# Design review: a minibinder against PAI 1

The target was protease synthase and sporulation negative regulatory protein PAI 1, from Actinomycetes, possibly as a single domain.

Target sequence: MAAQTFPLACPPSVALEHIASFVDANLSTTRFAEYLADPRRAILGARDQGRIIGYAMLVRGIDRDDSAELSKLYVLAEFHGMGVASALMGAALATAAEWSVHRVWLGVNQKNVRAQRFYFKNGFTVSGTRMFQLGDHQEHDYVMTRAVTGRSAPTGVTWPAGTSSGSHQPASPR

Starting binder, 76 residues: MRTLTKEEAEKFVKENGFELEIDDDGDIVGTQELPDGSEAELAFFKNKDGTFRAPPDMKFLISKETYDKLIELLNQ

Here is the predicted structure of the unmutated complex.
């Protein structure tokens, strides 16, 4: 699983150098800087003792589209099982509510049943399918959607400052 | 649709050929390797009262045969 780490609602300048230390096959620091500057995007980070351990990205719909796409949700493997993905989901849903959108949607590979389980647990349902080409291979996604009903996500999860052990249980989704 | 006891959910997992596990949240999870090498996953989410519920769209994660049996169970 490729890891993406970005600061939670922080000034982006220092985080860009951290981006250079992470490898996603198709992602660059220039591209993430563009994302951070885009007023239609919110990047939500999770921190443990100053270290970014996960992130989510929400992309606001255009025109009369009153939906938002959860386009990234990722947690470093060593932090799985600690509620980090749920906290990031909660922050993303709160952002969607602040944007006054009515729905959040995402695409998930049809074979990624662990991610699908996490999204089902968080109130998403399958609303459609899509296909797209990746090189010589076709990928098949479900499109999953949930309603935004205000602040329904947990907001009380706090990661202790100065208490990281360097070893953490796996986080959902797995 | 009704909720299930732990025993009912575990029995359903085993009887339909899934490997049973309980995850960190206490949810009942069944995994099954498909002929193409990918995995199918069945889950029952634990409620606060200790009963278990099936996700509403499980039909997209399991075979039609298994899904039909699940719906029959949930409508008892």

The site comprised target Val113, Arg114, Gln116, Arg117, Phe120 and Lys121 on a helical surface, Thr125, Val126 and Tyr142 in strands, and Gly81 in a loop. Every structure and binding effect described here came from calculation rather than measurement.

Each trial edited the current lead, meaning the best binder so far. Initially this was the starting design, which could not be placed reliably on the target.

## Trial 1: Position 57

The edit p.Asp57Gln replaced an acid in the binder's second helix, whose contacts were still unknown. Computed binding stayed about level, and the edit was not kept. Gln57 lay against target Phe120 and Thr125, but those contacts brought no evident advantage.

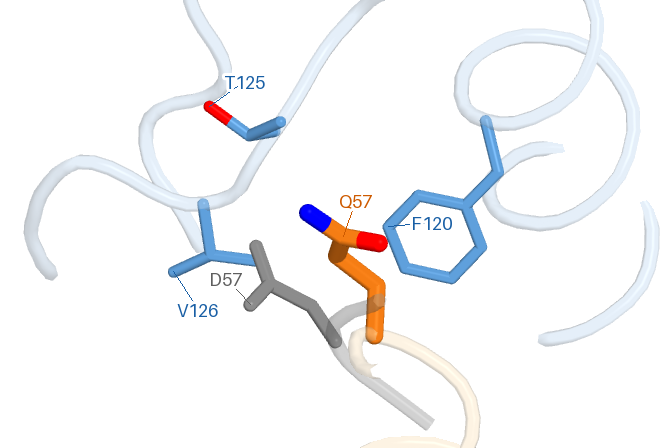
The edit p.Asp57Gln near target Phe120, Thr125 and Val126, with the old side chain gray, the new one orange and target residues blue. Dashes in these pictures mark polar contacts in a single prediction; some don't hold up in repeat predictions, and the text doesn't count them.

## Trial 2: Positions 43 and 57

This trial combined p.Ala43Asp in the binder's third strand with p.Asp57His, neither position having known partners. The pair was disfavored by the calculation and dropped. With both parent and variant lacking a dependable placement, contacts could not explain the decline.

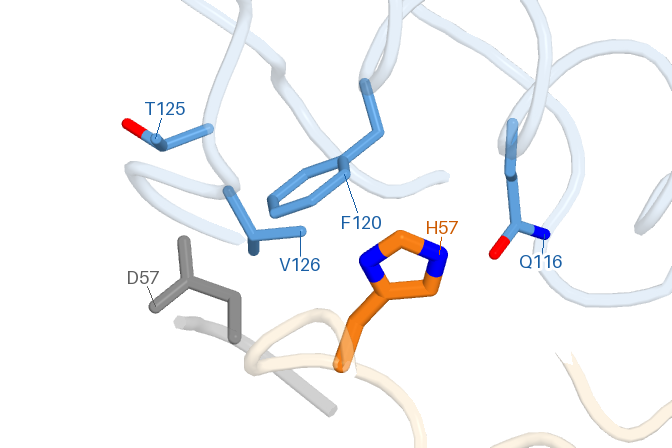
The edit p.Asp57His beside target Gln116, Phe120, Thr125 and Val126.

## Trial 3: Positions 55 and 61

The edits p.Pro55Leu, in a loop, and p.Leu61Met, in the second helix, also replaced residues with undefined contacts. Together they were predicted to boost binding, and the variant became the current lead.

A defined interface emerged, with Leu55 against target Phe120 and Met61 among target Val113, Gln116, Arg117 and Phe120. Leucine may have covered the aromatic ring better while flexible methionine adapted to the helical surface, although their contributions were not separated.

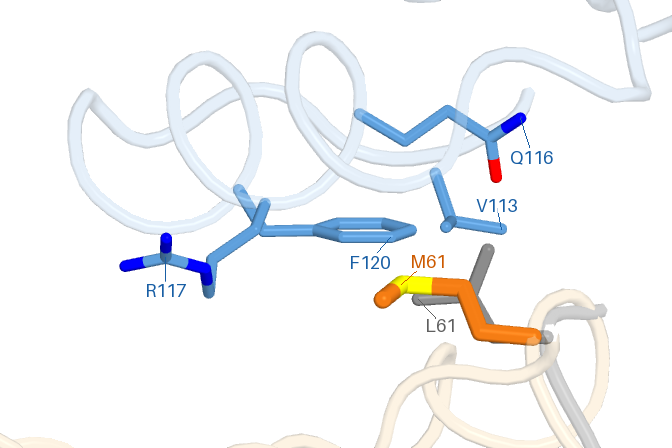
The edit p.Leu61Met among target Val113, Gln116, Arg117 and Phe120.

## Trial 4: Positions 24 and 60

The edit p.Asp24Ser changed a loop residue that grazed target Gly81, while p.Phe60Tyr changed a helix residue resting on target Val126 and Tyr142. Computed binding went up, and both were carried forward.

Each new residue kept the same partners, so the contacts left the gain unexplained. Tyrosine preserved the aromatic packing, with no hydrogen bond to the target evident for its hydroxyl.

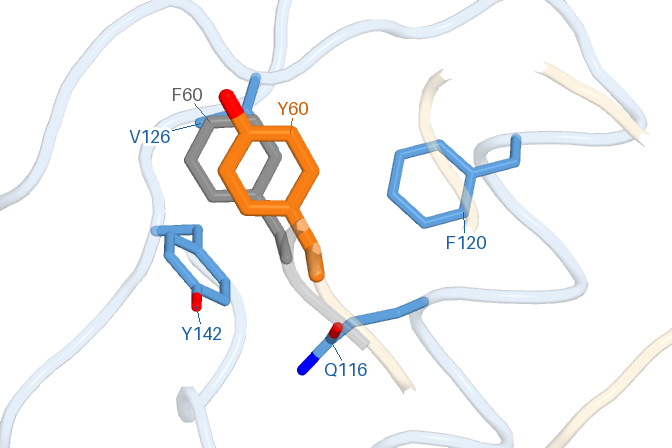
The edit p.Phe60Tyr with target Gln116, Phe120, Val126 and Tyr142.

## Trial 5: Position 61

With p.Met61His, a polar ring replaced the methionine contacting target Val113, Gln116, Arg117 and Phe120. The edit was strongly disfavored by the calculation, so methionine stayed.

The binder shifted, and His61 lost target Arg117 while keeping the other partners and hydrogen bonding to Gln116. That bond apparently could not make up for the fit of a flexible, nonpolar chain.

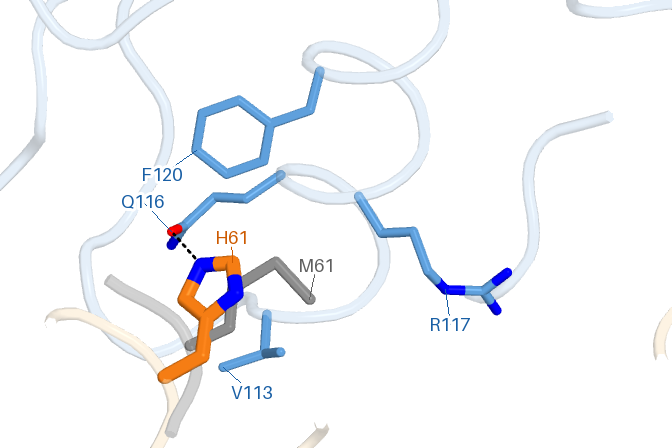
The edit p.Met61His beside target Val113, Gln116, Arg117 and Phe120.

## Trial 6: Positions 29, 45 and 55

This trial grouped p.Val29Trp, p.Phe45Met and p.Leu55Lys. From the binder's strands, Val29 had touched target Arg117, and Phe45 both Arg117 and Lys121; the loop's Leu55 had met target Phe120. Computed binding went down sharply, and none was retained.

No reliable placement remained. Crowding by tryptophan, loss of the phenylalanine ring or a new positive charge near a basic surface could each have been responsible.

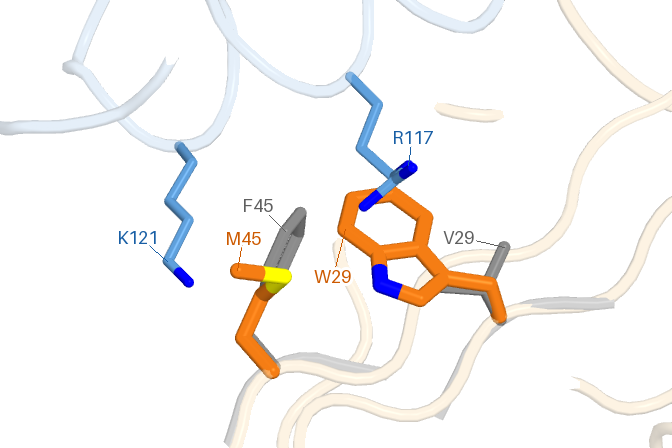
The edits p.Val29Trp and p.Phe45Met, overlaid on the earlier design's pose, with target Arg117 and Lys121.

## Trial 7: Positions 27 and 43

Two arginines entered the binder's strands through p.Asp27Arg and p.Ala43Arg. Asp27 had formed a salt bridge with target Lys121, and Ala43 had sat against target Arg117. The pair was predicted to diminish binding greatly and was discarded.

The binder's position became uncertain. Both edits put positive charge beside positive target residues, making repulsion plausible, though arginine's bulk at position 43 may also have mattered.

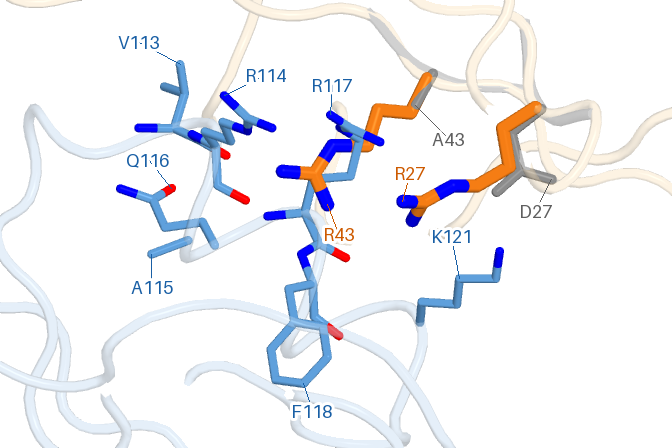
The edits p.Ala43Arg and p.Asp27Arg, superimposed on the earlier pose, near target residues including Arg114, Arg117 and Lys121.

## Trial 8: Position 61

The edit p.Met61Tyr put a large aromatic side chain where methionine had met target Val113, Gln116, Arg117 and Phe120. Computed binding went far down, leaving the current lead unchanged. The variant had no trustworthy pose, perhaps because a rigid ring could not fit the space that methionine occupied.

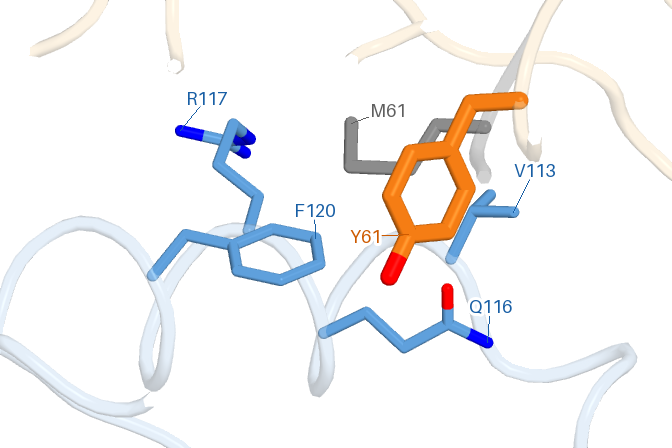
The edit p.Met61Tyr, overlaid on the earlier pose, with target Val113, Gln116, Arg117 and Phe120.

## Trial 9: Position 57

In p.Asp57Val, a nonpolar residue replaced the aspartate lying against target Phe120. It was heavily disfavored by the calculation and set aside.

The interface could no longer be modelled with confidence. Valine branches next to the backbone, which may have unsettled the start of the binder's second helix, a location that often suits aspartate.

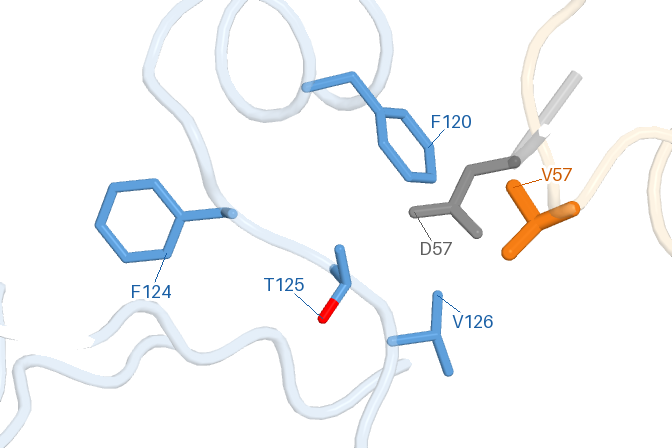
The edit p.Asp57Val near target Phe120, Phe124, Thr125 and Val126.

## Trial 10: Positions 27, 40 and 55

The edits were p.Asp27Ser, p.Ala40Val and p.Leu55Arg. Binder Asp27 had paired with target Lys121 and Leu55 had touched target Phe120, while Ala40, in the third strand, had no lasting partner. The set was predicted to diminish binding severely and was dropped.

No dependable contacts could be assigned. Losing the salt bridge and exchanging leucine for a cation were both plausible causes, and an effect of valine could not be excluded.

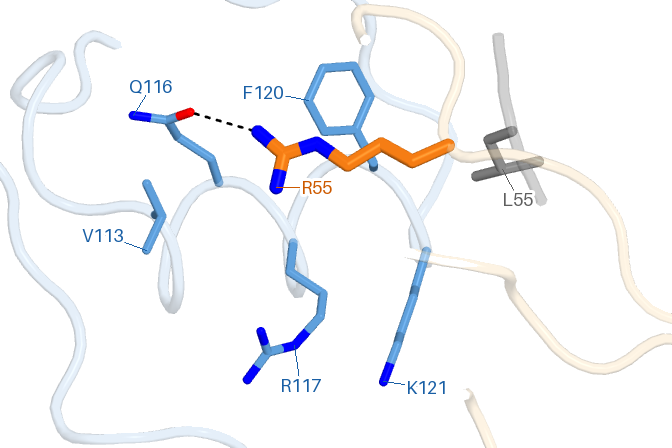
The edit p.Leu55Arg with target Val113, Gln116, Arg117, Phe120 and Lys121.

## Trial 11: Position 57

The edit p.Asp57Ile exchanged the aspartate beside target Phe120 for a larger hydrophobic residue. Computed binding went down steeply, and aspartate remained.

The binder again lacked a clear placement. Isoleucine shares valine's branching and lack of polarity, and either property might explain why both fared poorly where glutamine had been tolerated in the starting design.

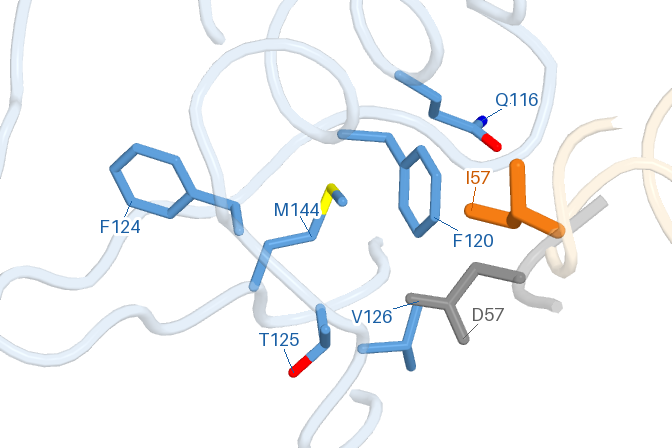
The edit p.Asp57Ile among target residues including Phe120, Thr125 and Val126.

## Trial 12: Position 61

With p.Met61Asn, a short amide replaced the side chain spanning target Val113, Gln116, Arg117 and Phe120. This was strongly disfavored by the calculation and was not adopted.

No convincing pose was found. Taken with histidine and tyrosine, asparagine suggested that the position needed reach, flexibility and nonpolar character together.

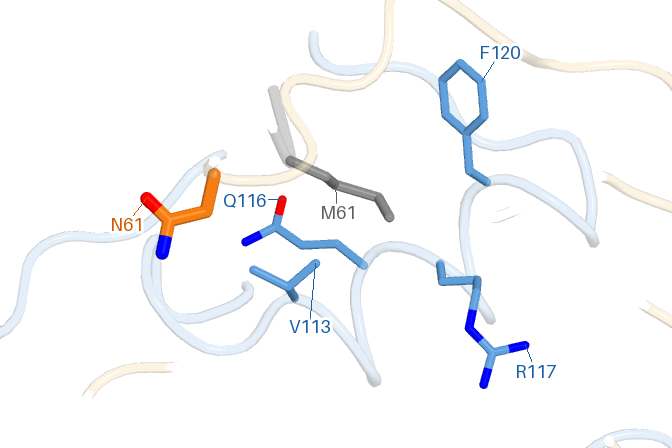
The edit p.Met61Asn alongside target Val113, Gln116, Arg117 and Phe120.

## Trial 13: Position 41

The edit p.Glu41Gln neutralized a third-strand residue that had touched target Val113 and Arg117, forming a salt bridge with the latter. It was predicted to boost binding and entered the current lead.

Gln41 kept both partners, with a hydrogen bond to Arg117 replacing the salt bridge, and binder Ser38 gained contact with target Lys111. An amide generally costs less to remove from water than a carboxylate, which may have outweighed the lost charge pairing.

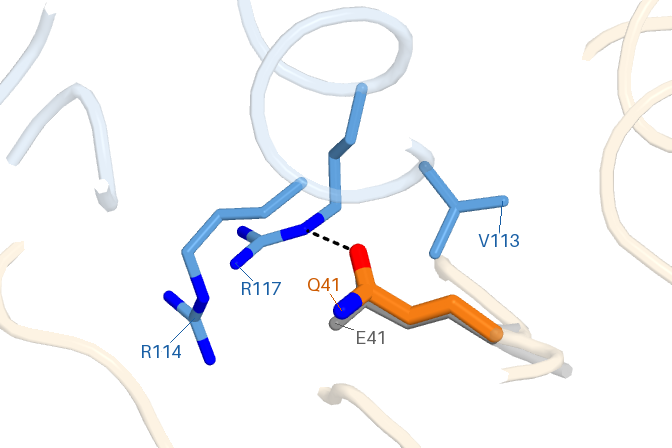
The edit p.Glu41Gln beside target Val113, Arg114 and Arg117.

## Trial 14: Positions 24 and 41

This trial paired the reversion p.Ser24Asp with p.Gln41Tyr. Ser24 had brushed target Gly81 and Arg174, while Gln41 had contacted target Val113 and hydrogen bonded to Arg117. Computed binding went down by a wide margin, and neither edit survived.

The variant could not be positioned reliably. Because Asp24 had been compatible with a defined pose earlier, the bulky tyrosine was the likelier cause, though it was not tested alone.

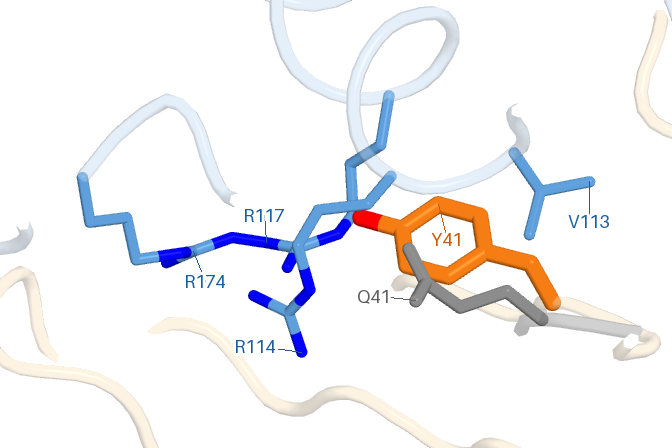
The edit p.Gln41Tyr, superimposed on the earlier pose, with target Val113, Arg114, Arg117 and Arg174.

## Trial 15: Positions 24, 31 and 41

The reversions p.Ser24Asp and p.Gln41Glu accompanied p.Thr31Ser in the second strand. Ser24 had skimmed target Gly81 and Arg174, Gln41 had engaged target Val113 and Arg117, and binder Thr31 had no consistent contact. The combination was disfavored by the calculation, so the current lead stood.

Asp24 lightly touched target Gly81 and Ser164, and binder Ser31 remained unengaged. Glu41 kept its packing and formed salt bridges with target Arg114 and Arg117, but binder Glu39 lost target Val113. Added charge pairs thus did not ensure improvement, consistent with trial 13.

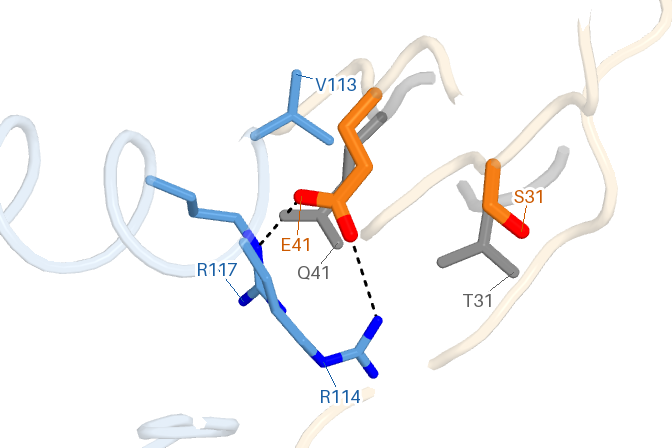
The edits p.Gln41Glu and p.Thr31Ser with target Val113, Arg114 and Arg117.

## Trial 16: Positions 48, 56 and 57

The loop edit p.Lys48Pro came with p.Pro56Lys and p.Asp57Gln in the second helix. Only Asp57 had steady partners, target Phe120 and Thr125. The set was favored by the calculation and carried forward.

Gln57 kept those partners, while Pro48 and Lys56 made no lasting target contact. Binder Ser24 gained a hydrogen bond to the backbone of target Gly81, and binder Ser38 lost target Lys111. The proline changes may have adjusted the binder's backbone, but no edit could be credited individually, and p.Asp57Gln alone had been about neutral in the starting design.

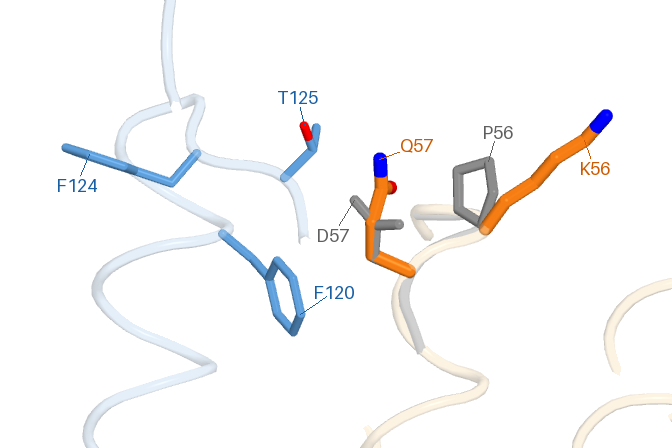
The edits p.Asp57Gln and p.Pro56Lys with target Phe120, Phe124 and Thr125.

## Trial 17: Positions 21, 36 and 55

The edits p.Glu21Asp, in the first strand, and p.Asp36Thr, in a loop, altered residues without stable target contacts, while p.Leu55Ala shortened the side chain on target Phe120. Together they were predicted to diminish binding greatly, and all were discarded.

The pose became uncertain. Alanine's short reach toward the ring offered the simplest explanation, although the other edits might have disturbed the fold.

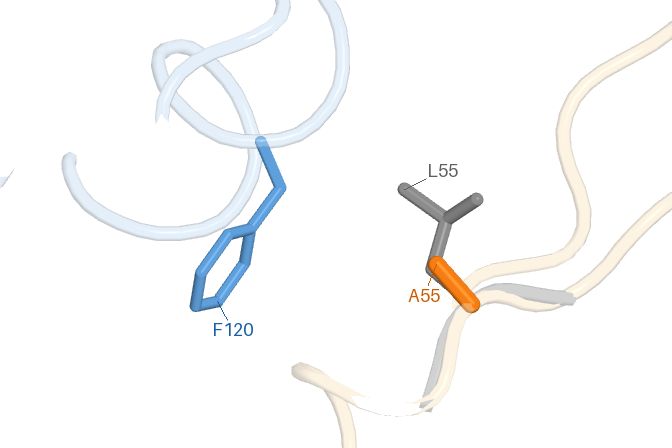
The edit p.Leu55Ala, overlaid on the earlier pose, beside target Phe120.

## Trial 18: Position 45

The edit p.Phe45His replaced the third-strand ring lying against target Arg117 and Lys121. Computed binding went down sharply, and phenylalanine was retained.

No reliable interface remained. Smaller and more polar, histidine probably made a poorer surface for the hydrocarbon portions of those long target side chains.

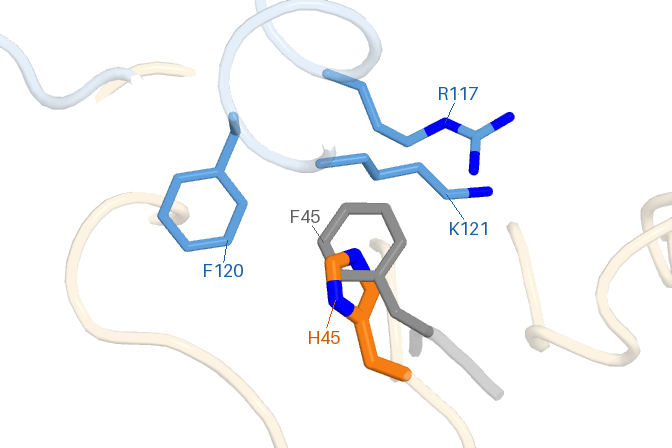
The edit p.Phe45His near target Arg117, Phe120 and Lys121.

## The resulting design

The best design came from trial 16 and was strongly favored by the calculation over the start. It carried p.Asp24Ser, p.Glu41Gln, p.Lys48Pro, p.Pro55Leu, p.Pro56Lys, p.Asp57Gln, p.Phe60Tyr and p.Leu61Met, and its interface was predicted with confidence.

Final binder: MRTLTKEEAEKFVKENGFELEIDSDGDIVGTQELPDGSEAQLAFFKNPDGTFRALKQMKYMISKETYDKLIELLNQ

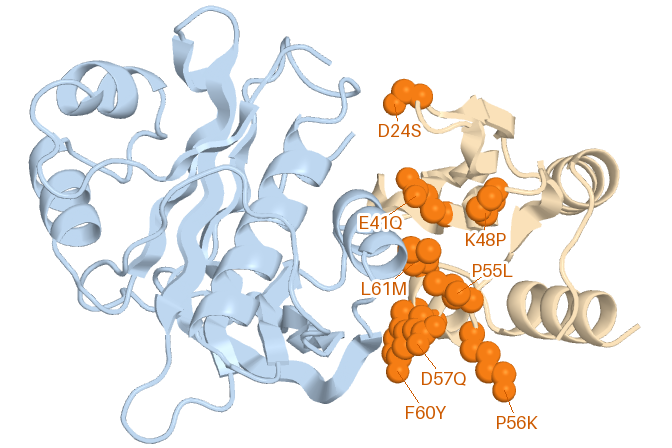
The whole final complex, with the target pale blue, the binder pale orange and side chains that differ from the start as orange spheres.

## What the predictions favored

The predictions favored a binder that surrounded target Phe120 with Leu55, Gln57, Tyr60 and Met61. Flexible, nonpolar methionine at 61 had the firmest support, since histidine, tyrosine and asparagine each cost much computed binding. Position 57 accepted aspartate or glutamine but not valine or isoleucine. Leucine at 55 and tyrosine at 60, which also reached target Val126 and Tyr142, were supported only by grouped edits.

Target Arg117 and Lys121 were best met with both packing and charge. Binder Val29, Ala43 and aromatic Phe45 supplied nonpolar surface, while binder Asp23 paired with target Arg117, and binder Asp25 and Asp27 with target Lys121. At binder position 41, neutral glutamine was preferred to glutamate. Binder Glu39 against target Val113 and binder Ser24 at the backbone of target Gly81 completed the interface.

The calculations argued against histidine at binder position 45 and, less conclusively because the edits came in groups, against positive charge at 27, 43 or 55, bulky rings at 29 or 41, and a very short side chain at 55.